Designing a minibinder for a PucR family regulator

How does a small protein grip a surface where greasy side chains lie among charged ones? Covering nonpolar groups is usually favourable, but any charge or backbone group buried along with them gives up water and needs a new partner. That is the problem posed by our target, a PucR family transcriptional regulator from Eggerthellaceae, or possibly one domain of it.

The target sequence is: MRYRDQLLAFVSYDRPPRGAIARSEADLVARIEAAGRLRCGVSQEVSLGQGDLAIRQARTALDAACDQGRPVVRWASLGLGAFRAAASADRLFAGTAQLYRSLLDEYDRAHGTELAATARAYAASFGEVRATAEALYQHPNTVRYRLRRIREELALPDVSDRELAALLVLAYSMTD

The starting binder, 64 residues long, is: MLRVIPISMRTNPDGTTTFTYEITLRVGGRVRTFVVEVDVDDEDDLDEALDELLEVIEELFEED

Predicted starting complex, target first:
Amino acid sequence: MRYRDQLLAFVSYDRPPRGAIARSEADLVARIEAAGRLRCGVSQEVSLGQGDLAIRQARTALDAACDQGRPVVRWASLGLGAFRAAASADRLFAGTAQLYRSLLDEYDRAHGTELAATARAYAASFGEVRATAEALYQHPNTVRYRLRRIREELALPDVSDRELAALLVLAYSMTD
Amino acid sequence: MLRVIPISMRTNPDGTTTFTYEITLRVGGRVRTFVVEVDVDDEDDLDEALDELLEVIEELFEED
């Protein structure tokens, strides 16, 4: 079967023409969309020594294209979702995120509370207490109380508000 | 430089086959990678899909 054979075509641009790489990418994307039977993930442009990064970015973007039902997805278009997808593949990050979510879910189940919902809203608001309170239809003081409980349950009593928000963004960005 | 590497193949429940290719475009000291899935019904469809893919890639390099 010929699909195992590598096709090597060498074209070197000493200096890229005005927009040539960007135009060529746009042409490829347009052709992929027109073909209708192709799906494509596209990496960012990286330096020569970062080829493995480009491959991993493109594969992650392809997975997003398939999940979203889109013919083409660029890594750069994923924003925070790009880092979420990469972190979800890492066992340390995924396992830690799952631990934090489980601790809050268990507490809520045992006590009839809403710490997990509060943590999720706080992460979605990037640590803005007032915005969190508005999202939950609660007073800001209720949110501050729940954040104290969250710190206690995660055994993070001394982390700053900014650090807690960052940790919860990571914990609740690693979806399902 | 243009590199095309077949990565994988899977048969779907509806009888079609999905092939995955990694295409690396290197221009100057810069690299861009595309990972492409191609859905085909049979062996002739695969040959046509590969030819179409290679034509698209070759056209990316014809502009000068």
């Amino acid at each position: 079967m010929r699909y195992r054979d590598q096709l090597l075509a060498f074209v070197s641009y000493d200096r890229p023409p005005r927009g040539a790489i960007a135009r060529s990418e746009a042409d490829l994307v347009a052709r992929i969309e027109a073909a209708g039977r192709l799906r494509c993930g596209v990496s960012q442009e990286v330096s020569l020594g970062q080829g493995d990064l480009a491959i991993r970015q493109a594969r992650t973007a392809l997975d997003a294209a398939c999940d979203q039902g889109r013919p083409v997805v660029r890594w750069a278009s994923l924003g925070l979702g790009a880092f979420r997808a990469a972190a979800s593949a890492d066992r340390l990050f995924a396992g830690t995120a799952q631990l934090y979510r489980s601790l809050l879910d268990e507490y809520d189940r045992a006590h009839g509370t809403e710490l997990a919902a509060t943590a999720r809203a706080y992460a979605a608001s990037f640590g803005e207490v007032r915005a969190t309170a508005e999202a939950l239809y609660q007073h800001p003081n209720t949110v501050r109380y729940r954040l104290r409980r969250i710190r206690e349950e995660l055994a993070l009593p001394d982390v700053s508000d900014r650090e807690l928000a960052a940790l919860l963004v990571l914990a609740y960005s690693m979806t399902d | 430089m243009l590199r095309v590497i077949p990565i994988s193949m899977r048969t779907n429940p509806d009888g079609t086959t999905t092939f995955t290719y990694e295409i690396t475009l290197r221009v100057g000291g810069r690299v861009r990678t595309f990972v492409v899935e191609v859905d085909v019904d049979d062996e002739d469809d695969l040959d046509e899909a590969l030819d179409e893919l290679l034509e698209v890639i070759e056209e990316l390099f014809e502009e000068d």

Every structure and outcome here is computed, and no affinity has been measured. Each mutant is made from the best design so far, called the parent, and compared with it. Changes are always to the binder, which at the outset has no reliable modelled position on the target.

Tell me, do G to K at position 29 and R to F at position 32 together compromise predicted binding?

Result: Yes, predicted binding is compromised, and the parent stays. Position 29 lies in a loop and 32 in the third strand. Neither design docks convincingly, so contacts cannot explain the loss.

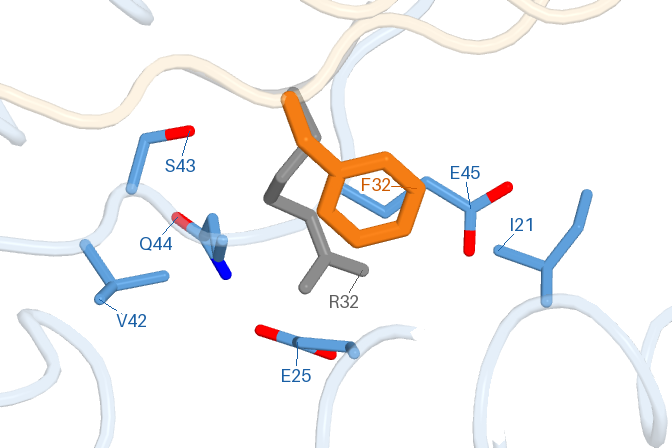
R to F at position 32 near target I21, E25, V42 and E45, with the old side chain gray, the new one orange and target residues blue. Throughout, dashed lines are the polar contacts of just the one model drawn; a bond that most other predictions lack is treated as absent in the text.

Judge the mutant with D to M at position 64: does predicted binding drop?

Result: No, it holds steady, and we keep the parent. Swapping an acid for a nonpolar side chain at the binder's tail leaves its placement just as uncertain.

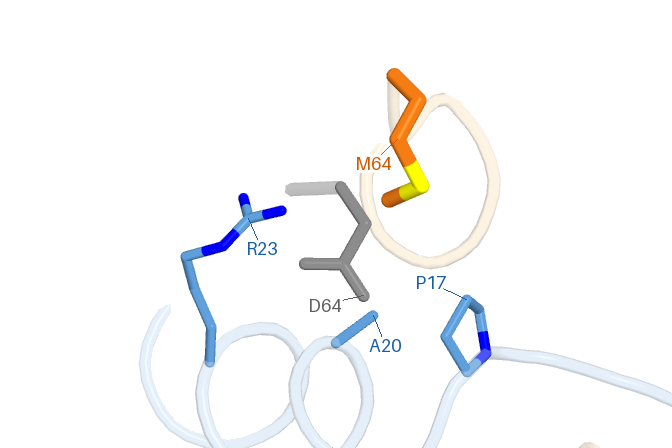
D to M at position 64 near target P17, A20 and R23, with the old binder laid onto the new pose.

Would you expect V to P at both positions 31 and 36 to help the binder engage the target?

Result: No, the pair is predicted to hinder engagement and is discarded. There is no trustworthy pose to inspect, but both positions lie in the third strand. Proline lacks a backbone NH and fits strands poorly, which may be the reason.

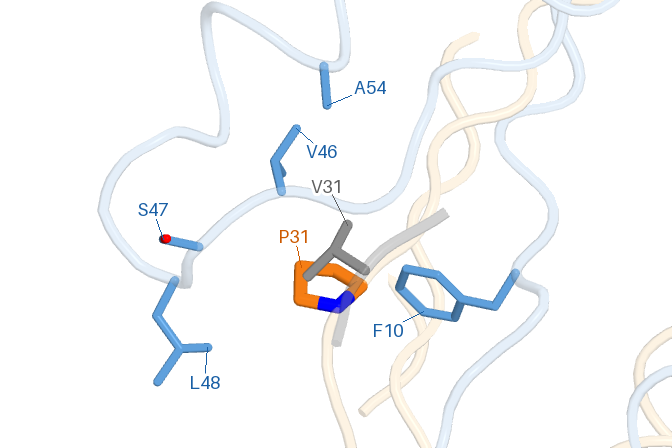
V to P at position 31 near target F10, V46, L48 and A54.

Is the predicted effect on affinity of V to I at position 31, with D to M at position 64, positive, negative or null?

Result: Null, so the parent stays. A credible pose does appear: I31 makes a backbone hydrogen bond with target V46 and rests against V46 and L48, while M64 touches target Y13. These contacts bring no clear gain.

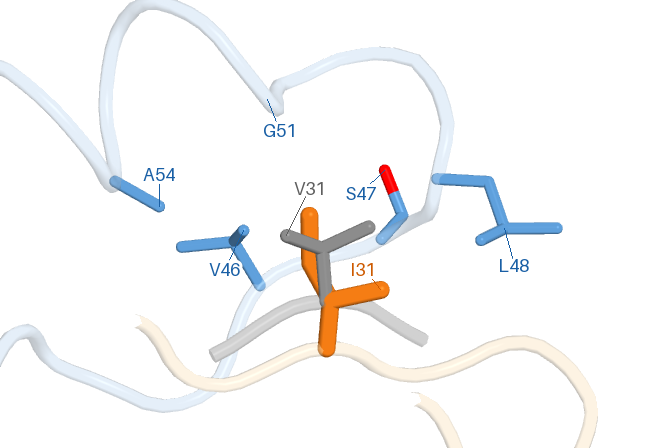
V to I at position 31 near target V46, S47 and L48.

If the parent acquired M to Q at position 1 and L to M at position 60, which way would predicted binding move?

Result: Probably nowhere, and neither change is kept. A more polar start to the first strand and a more flexible side chain in the helix still leave the binder without a settled position.

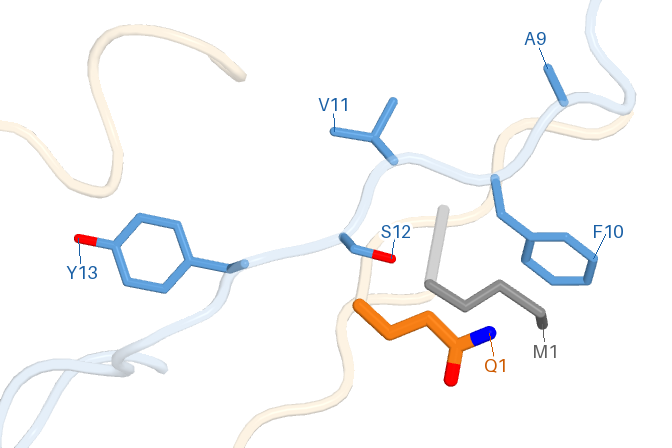
M to Q at position 1 near target F10, V11, S12 and Y13.

Can you predict what V to L at position 31 does to complex formation?

Result: Complex formation is predicted to be favoured, and this mutant becomes the parent. The binder now docks, with L31 hydrogen bonded backbone to backbone with target V46 and nestled against V46 and L48. Leucine's longer reach may suit this greasy patch. Isoleucine, tried alongside M64, met the same residues, so the contacts do not explain why leucine fares better.

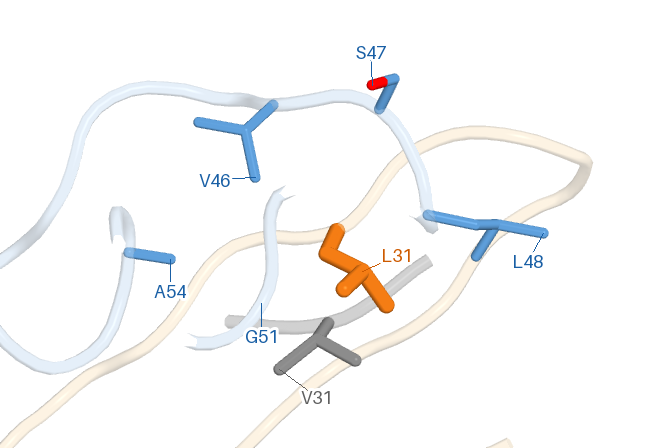
V to L at position 31 near target V46, L48, G51 and A54.

Tell me, do Y to V at position 21 and D to S at position 45 compromise predicted binding?

Result: Yes, they do, and we keep the parent. Y21, in the second strand, lay against target L7, and D45, in the helix, formed a salt bridge with target R37. With a shorter side chain at one and no charge at the other, the pose becomes unreliable. Either change could be responsible.

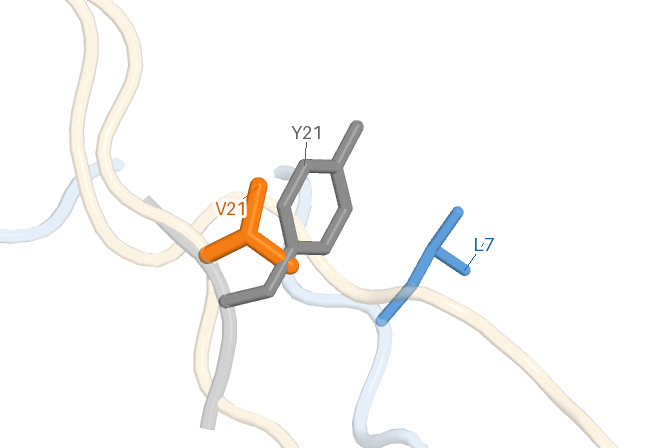
Y to V at position 21 near target L7.

Judge V to M at position 27: does predicted binding drop?

Result: No, it holds steady, and the parent stays. This second-strand residue trades target P16 and I21 for P17, while binder R32 loses its packing against target E25 and binder V56 leaves target R31. The longer side chain seems only to rearrange the fit.

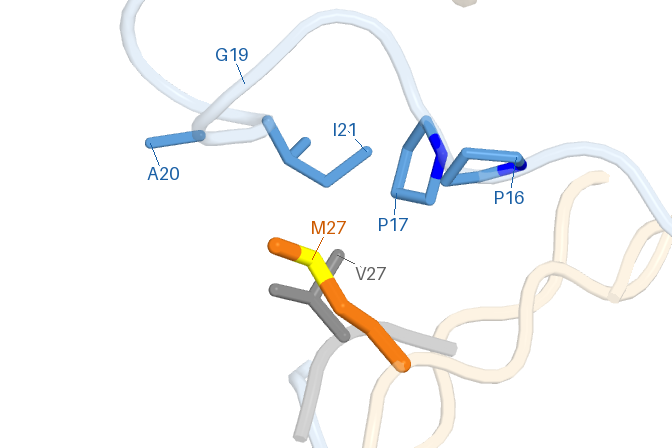
V to M at position 27 near target P16, P17 and I21.

Would you expect L to Q at position 53 and I to Y at position 57 to help engagement?

Result: No, they are predicted to hinder it severely, and both are dropped. In the parent's helix, L53 only grazes target L28 and L38, and I57 just brushes target Y13, yet the mutant no longer docks reliably. Such faint contacts hardly explain so large a loss; added polarity or bulk may disturb the binder's own core.

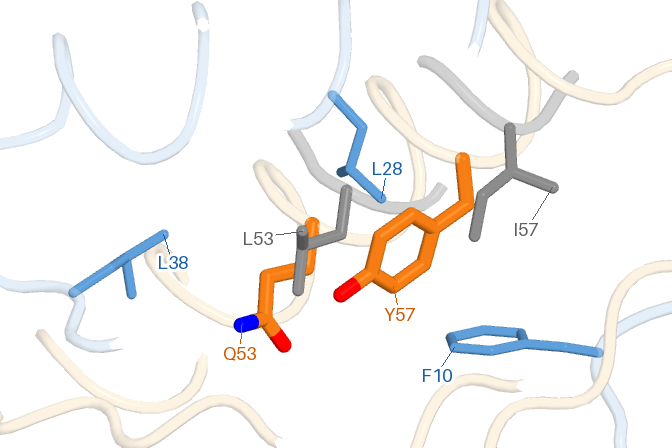
L to Q at position 53 and I to Y at position 57 near target F10, L28 and L38.

Is the predicted effect of E to Q at position 22, with E to R at position 55, positive, negative or null?

Result: Null, and the parent stays. Q22 leans on target I55 just as E22 did. Reversing the charge at helix position 55 removes a salt bridge to target R31, and binder E37 and D39 lose theirs to target R39. These exposed ion pairs may be worth little because water competes for them.

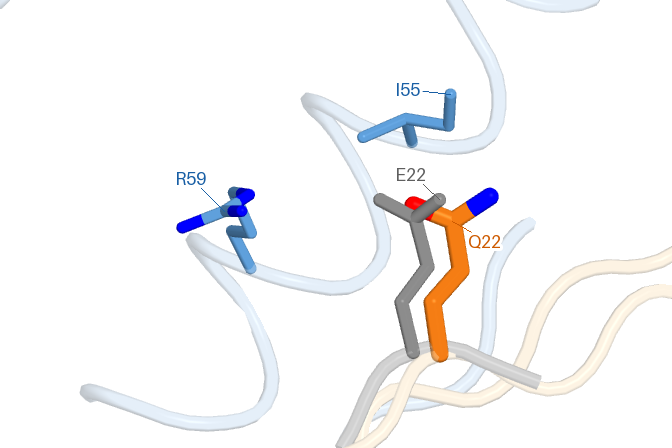
E to Q at position 22 near target I55 and R59.

If the parent acquired D to R at position 41 and L to V at position 60, which way would predicted binding move?

Result: Sharply upward, most likely, making this the new parent. Loop position 41 has no lasting target contact before or after. In the helix, L60 touched target S24, whereas V60 sits against target P17 and L28 and makes a backbone hydrogen bond with R18. Elsewhere, binder V4 pairs its backbone with target V11, binder P6 meets target A9, and binder Y21 hydrogen bonds to the backbone of target L7. The smaller valine may let the binder settle closer, although neither change was tested alone.

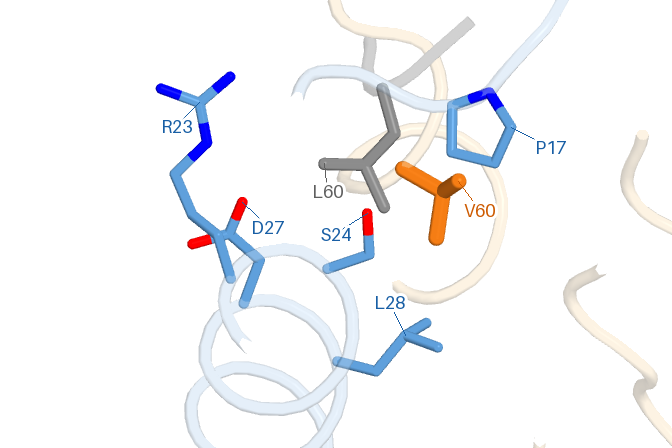
L to V at position 60 near target P17, S24 and L28.

What do you predict for complex formation with M to Q at position 1 and T to H at position 33?

Result: It is predicted to be strongly disfavoured, so the parent stays. M1 only skimmed the target around Y13. T33, in the third strand, hydrogen bonded through its backbone to target S43 and fitted against A54, I55 and A58. The mutant has no dependable pose. A bulky, polar imidazole in that nonpolar space is the likelier cause, though Q1 may contribute.

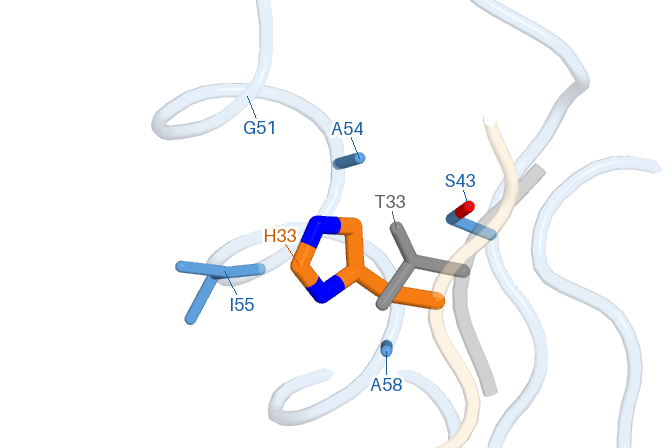
T to H at position 33 near target S43, A54, I55 and A58.

Tell me, does F to D at position 61 compromise predicted binding?

Result: Yes, it does, and the parent stays. F61, late in the helix, lay against target Y13 and R15. D61 gains a salt bridge with R15 but leaves Y13. Binder L2 and V4 also lose their backbone pairing with target Y13 and V11, binder R3 leaves target F10, and binder R32 comes close to the like-charged target R74. The ring apparently helps seat the first strand in a way the ion pair cannot.

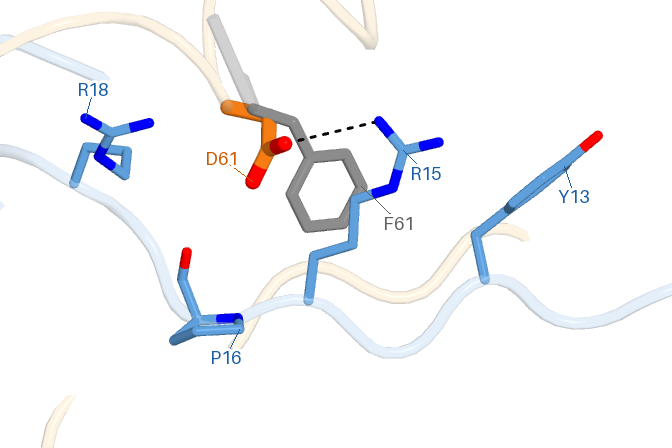
F to D at position 61 near target Y13, R15, P16 and R18.

Judge Y to V at position 21 with F to E at position 34: does predicted binding drop?

Result: Yes, it drops steeply, and both changes are discarded. Y21 touched target L7 and hydrogen bonded to its backbone, while F34, in the third strand, lay among target E25, L28, C40 and V42. No convincing pose survives. A carboxylate would be costly to bury there, especially beside E25, but V21 has now appeared in two losing pairs and may share the blame.

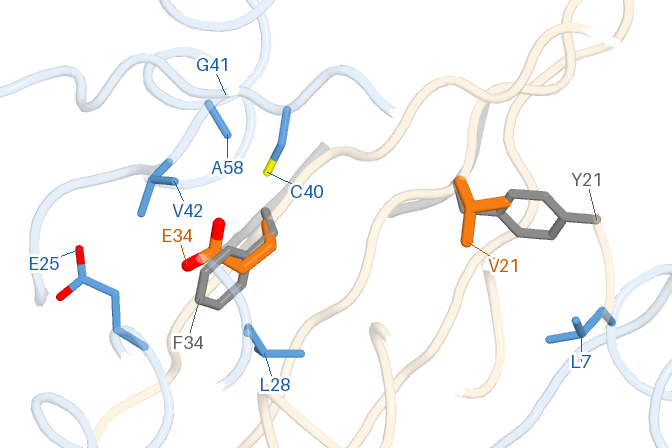
F to E at position 34 and Y to V at position 21 near target L7, E25, L28, C40 and V42, with the mutant laid onto the earlier design's pose.

Would you expect F to W at position 34 and V to W at position 38 to help engagement?

Result: No, they are predicted to hinder it badly, and we keep the parent. F34 occupied the pocket just described and V38, further along the strand, touched target L38; with the tryptophans, docking becomes unreliable. Both sites stay hydrophobic, so crowding at one or both is a reasonable inference.

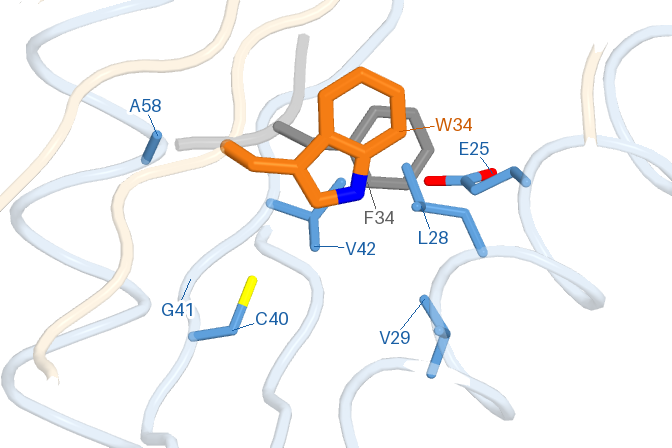
F to W at position 34 near target E25, L28, C40 and V42.

Is the predicted effect of R to I at position 32, with T to I at position 33, positive, negative or null?

Result: Positive, and this mutant becomes the parent. I32 still touches target I21, E25 and E45, but gives up arginine's salt bridge with E25, its hydrogen bond to S43 and its reach to V42 and Q44. I33 keeps threonine's backbone bonds to target S43 and its place against A54, I55 and A58. Binder L25 gains target E25, while binder L31 leaves target G51 and binder D47 leaves target R4. Isoleucine favours strands and may suit these largely nonpolar surroundings better, but the credit belongs to the pair.

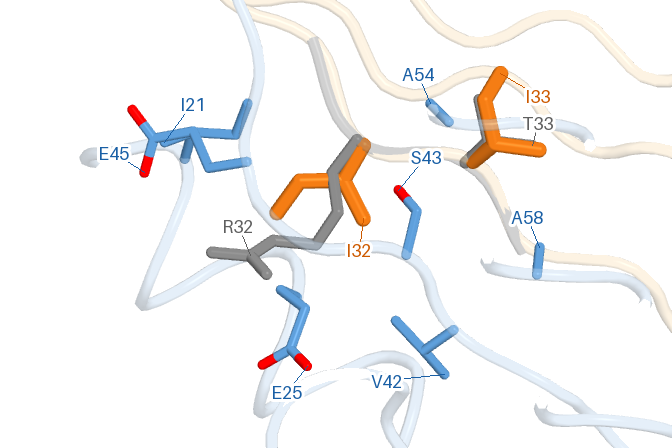
R to I at position 32 and T to I at position 33 near target I21, E25, S43, A54 and A58.

If the parent acquired V to L at position 35 and V to M at position 56, which way would predicted binding move?

Result: Probably nowhere, so the parent stays. Like valine, L35 pairs its backbone with target G41 and touches A58, R59 and L62. M56 extends from target R31 and I32 to A35 and L38, and binder I23 meets target L28, but binder A49 and E52 lose packing against target R37. Gains and losses seem to cancel.

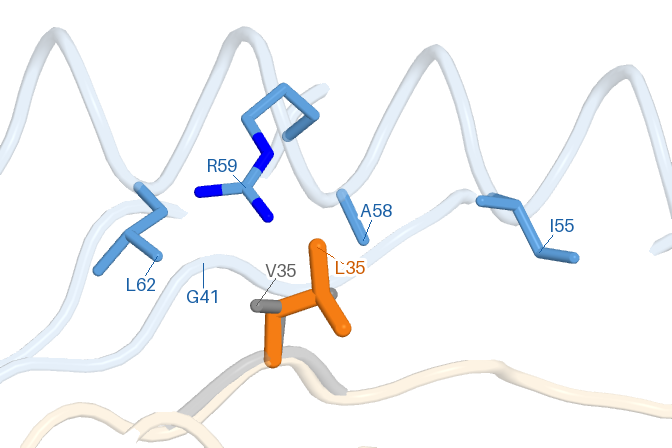
V to L at position 35 near target G41, A58, R59 and L62.

What do you predict for complex formation with E to L at helix position 52?

Result: It is predicted to be unaffected, and the parent stays. Leucine gives up the salt bridge with target R37 but still touches that residue and adds target A35. Binder A49 loses target R37, and binder V60 loses target P17. New nonpolar contact may roughly offset what is lost.

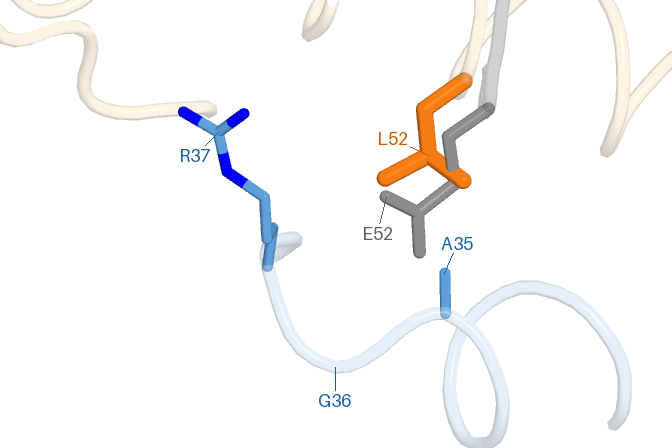
E to L at position 52 near target A35, G36 and R37.

The best design overall carries V to L at position 31, R to I at 32, T to I at 33, D to R at 41 and L to V at 60. It has a confidently modelled interface and is predicted to bind far better than the start.

Its sequence is: MLRVIPISMRTNPDGTTTFTYEITLRVGGRLIIFVVEVDVRDEDDLDEALDELLEVIEEVFEED

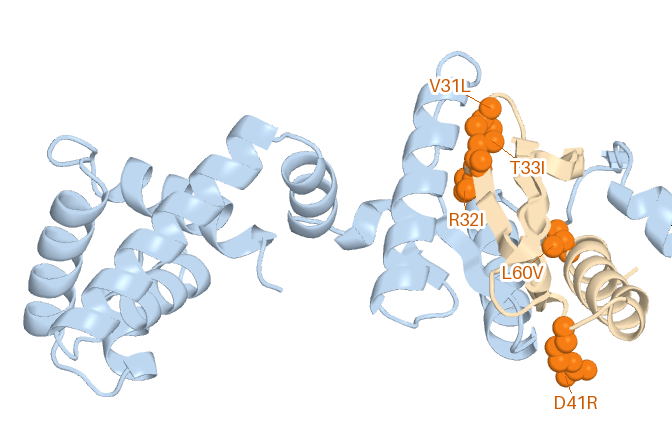
The whole final complex, with the target pale blue, the binder pale orange and side chains that differ from the start as orange spheres.

So what does this target want? The predictions favour a strand that pairs backbone to backbone, with binder positions 31, 33, 35 and 37 meeting target V46, S43, G41 and R39. Its side chains are mostly nonpolar and moderate in size: leucine at 31 against target V46 and L48, isoleucines at 32 and 33, phenylalanine at 34 against target L28, C40 and V42, and valine or leucine at 35. They also favour a second anchor, where binder L2 and V4 pair with target Y13 and V11, with valine at 60 and an aromatic ring at 61 nearby.

Several salt bridges, including those from binder positions 52 and 55, appear dispensable. Avoid an acid at 61. On the weaker evidence of paired changes, also avoid proline in the third strand, histidine at 33, charge at 34, tryptophan at 34 and 38, shortening binder Y21, and polar replacements at 53 and 57.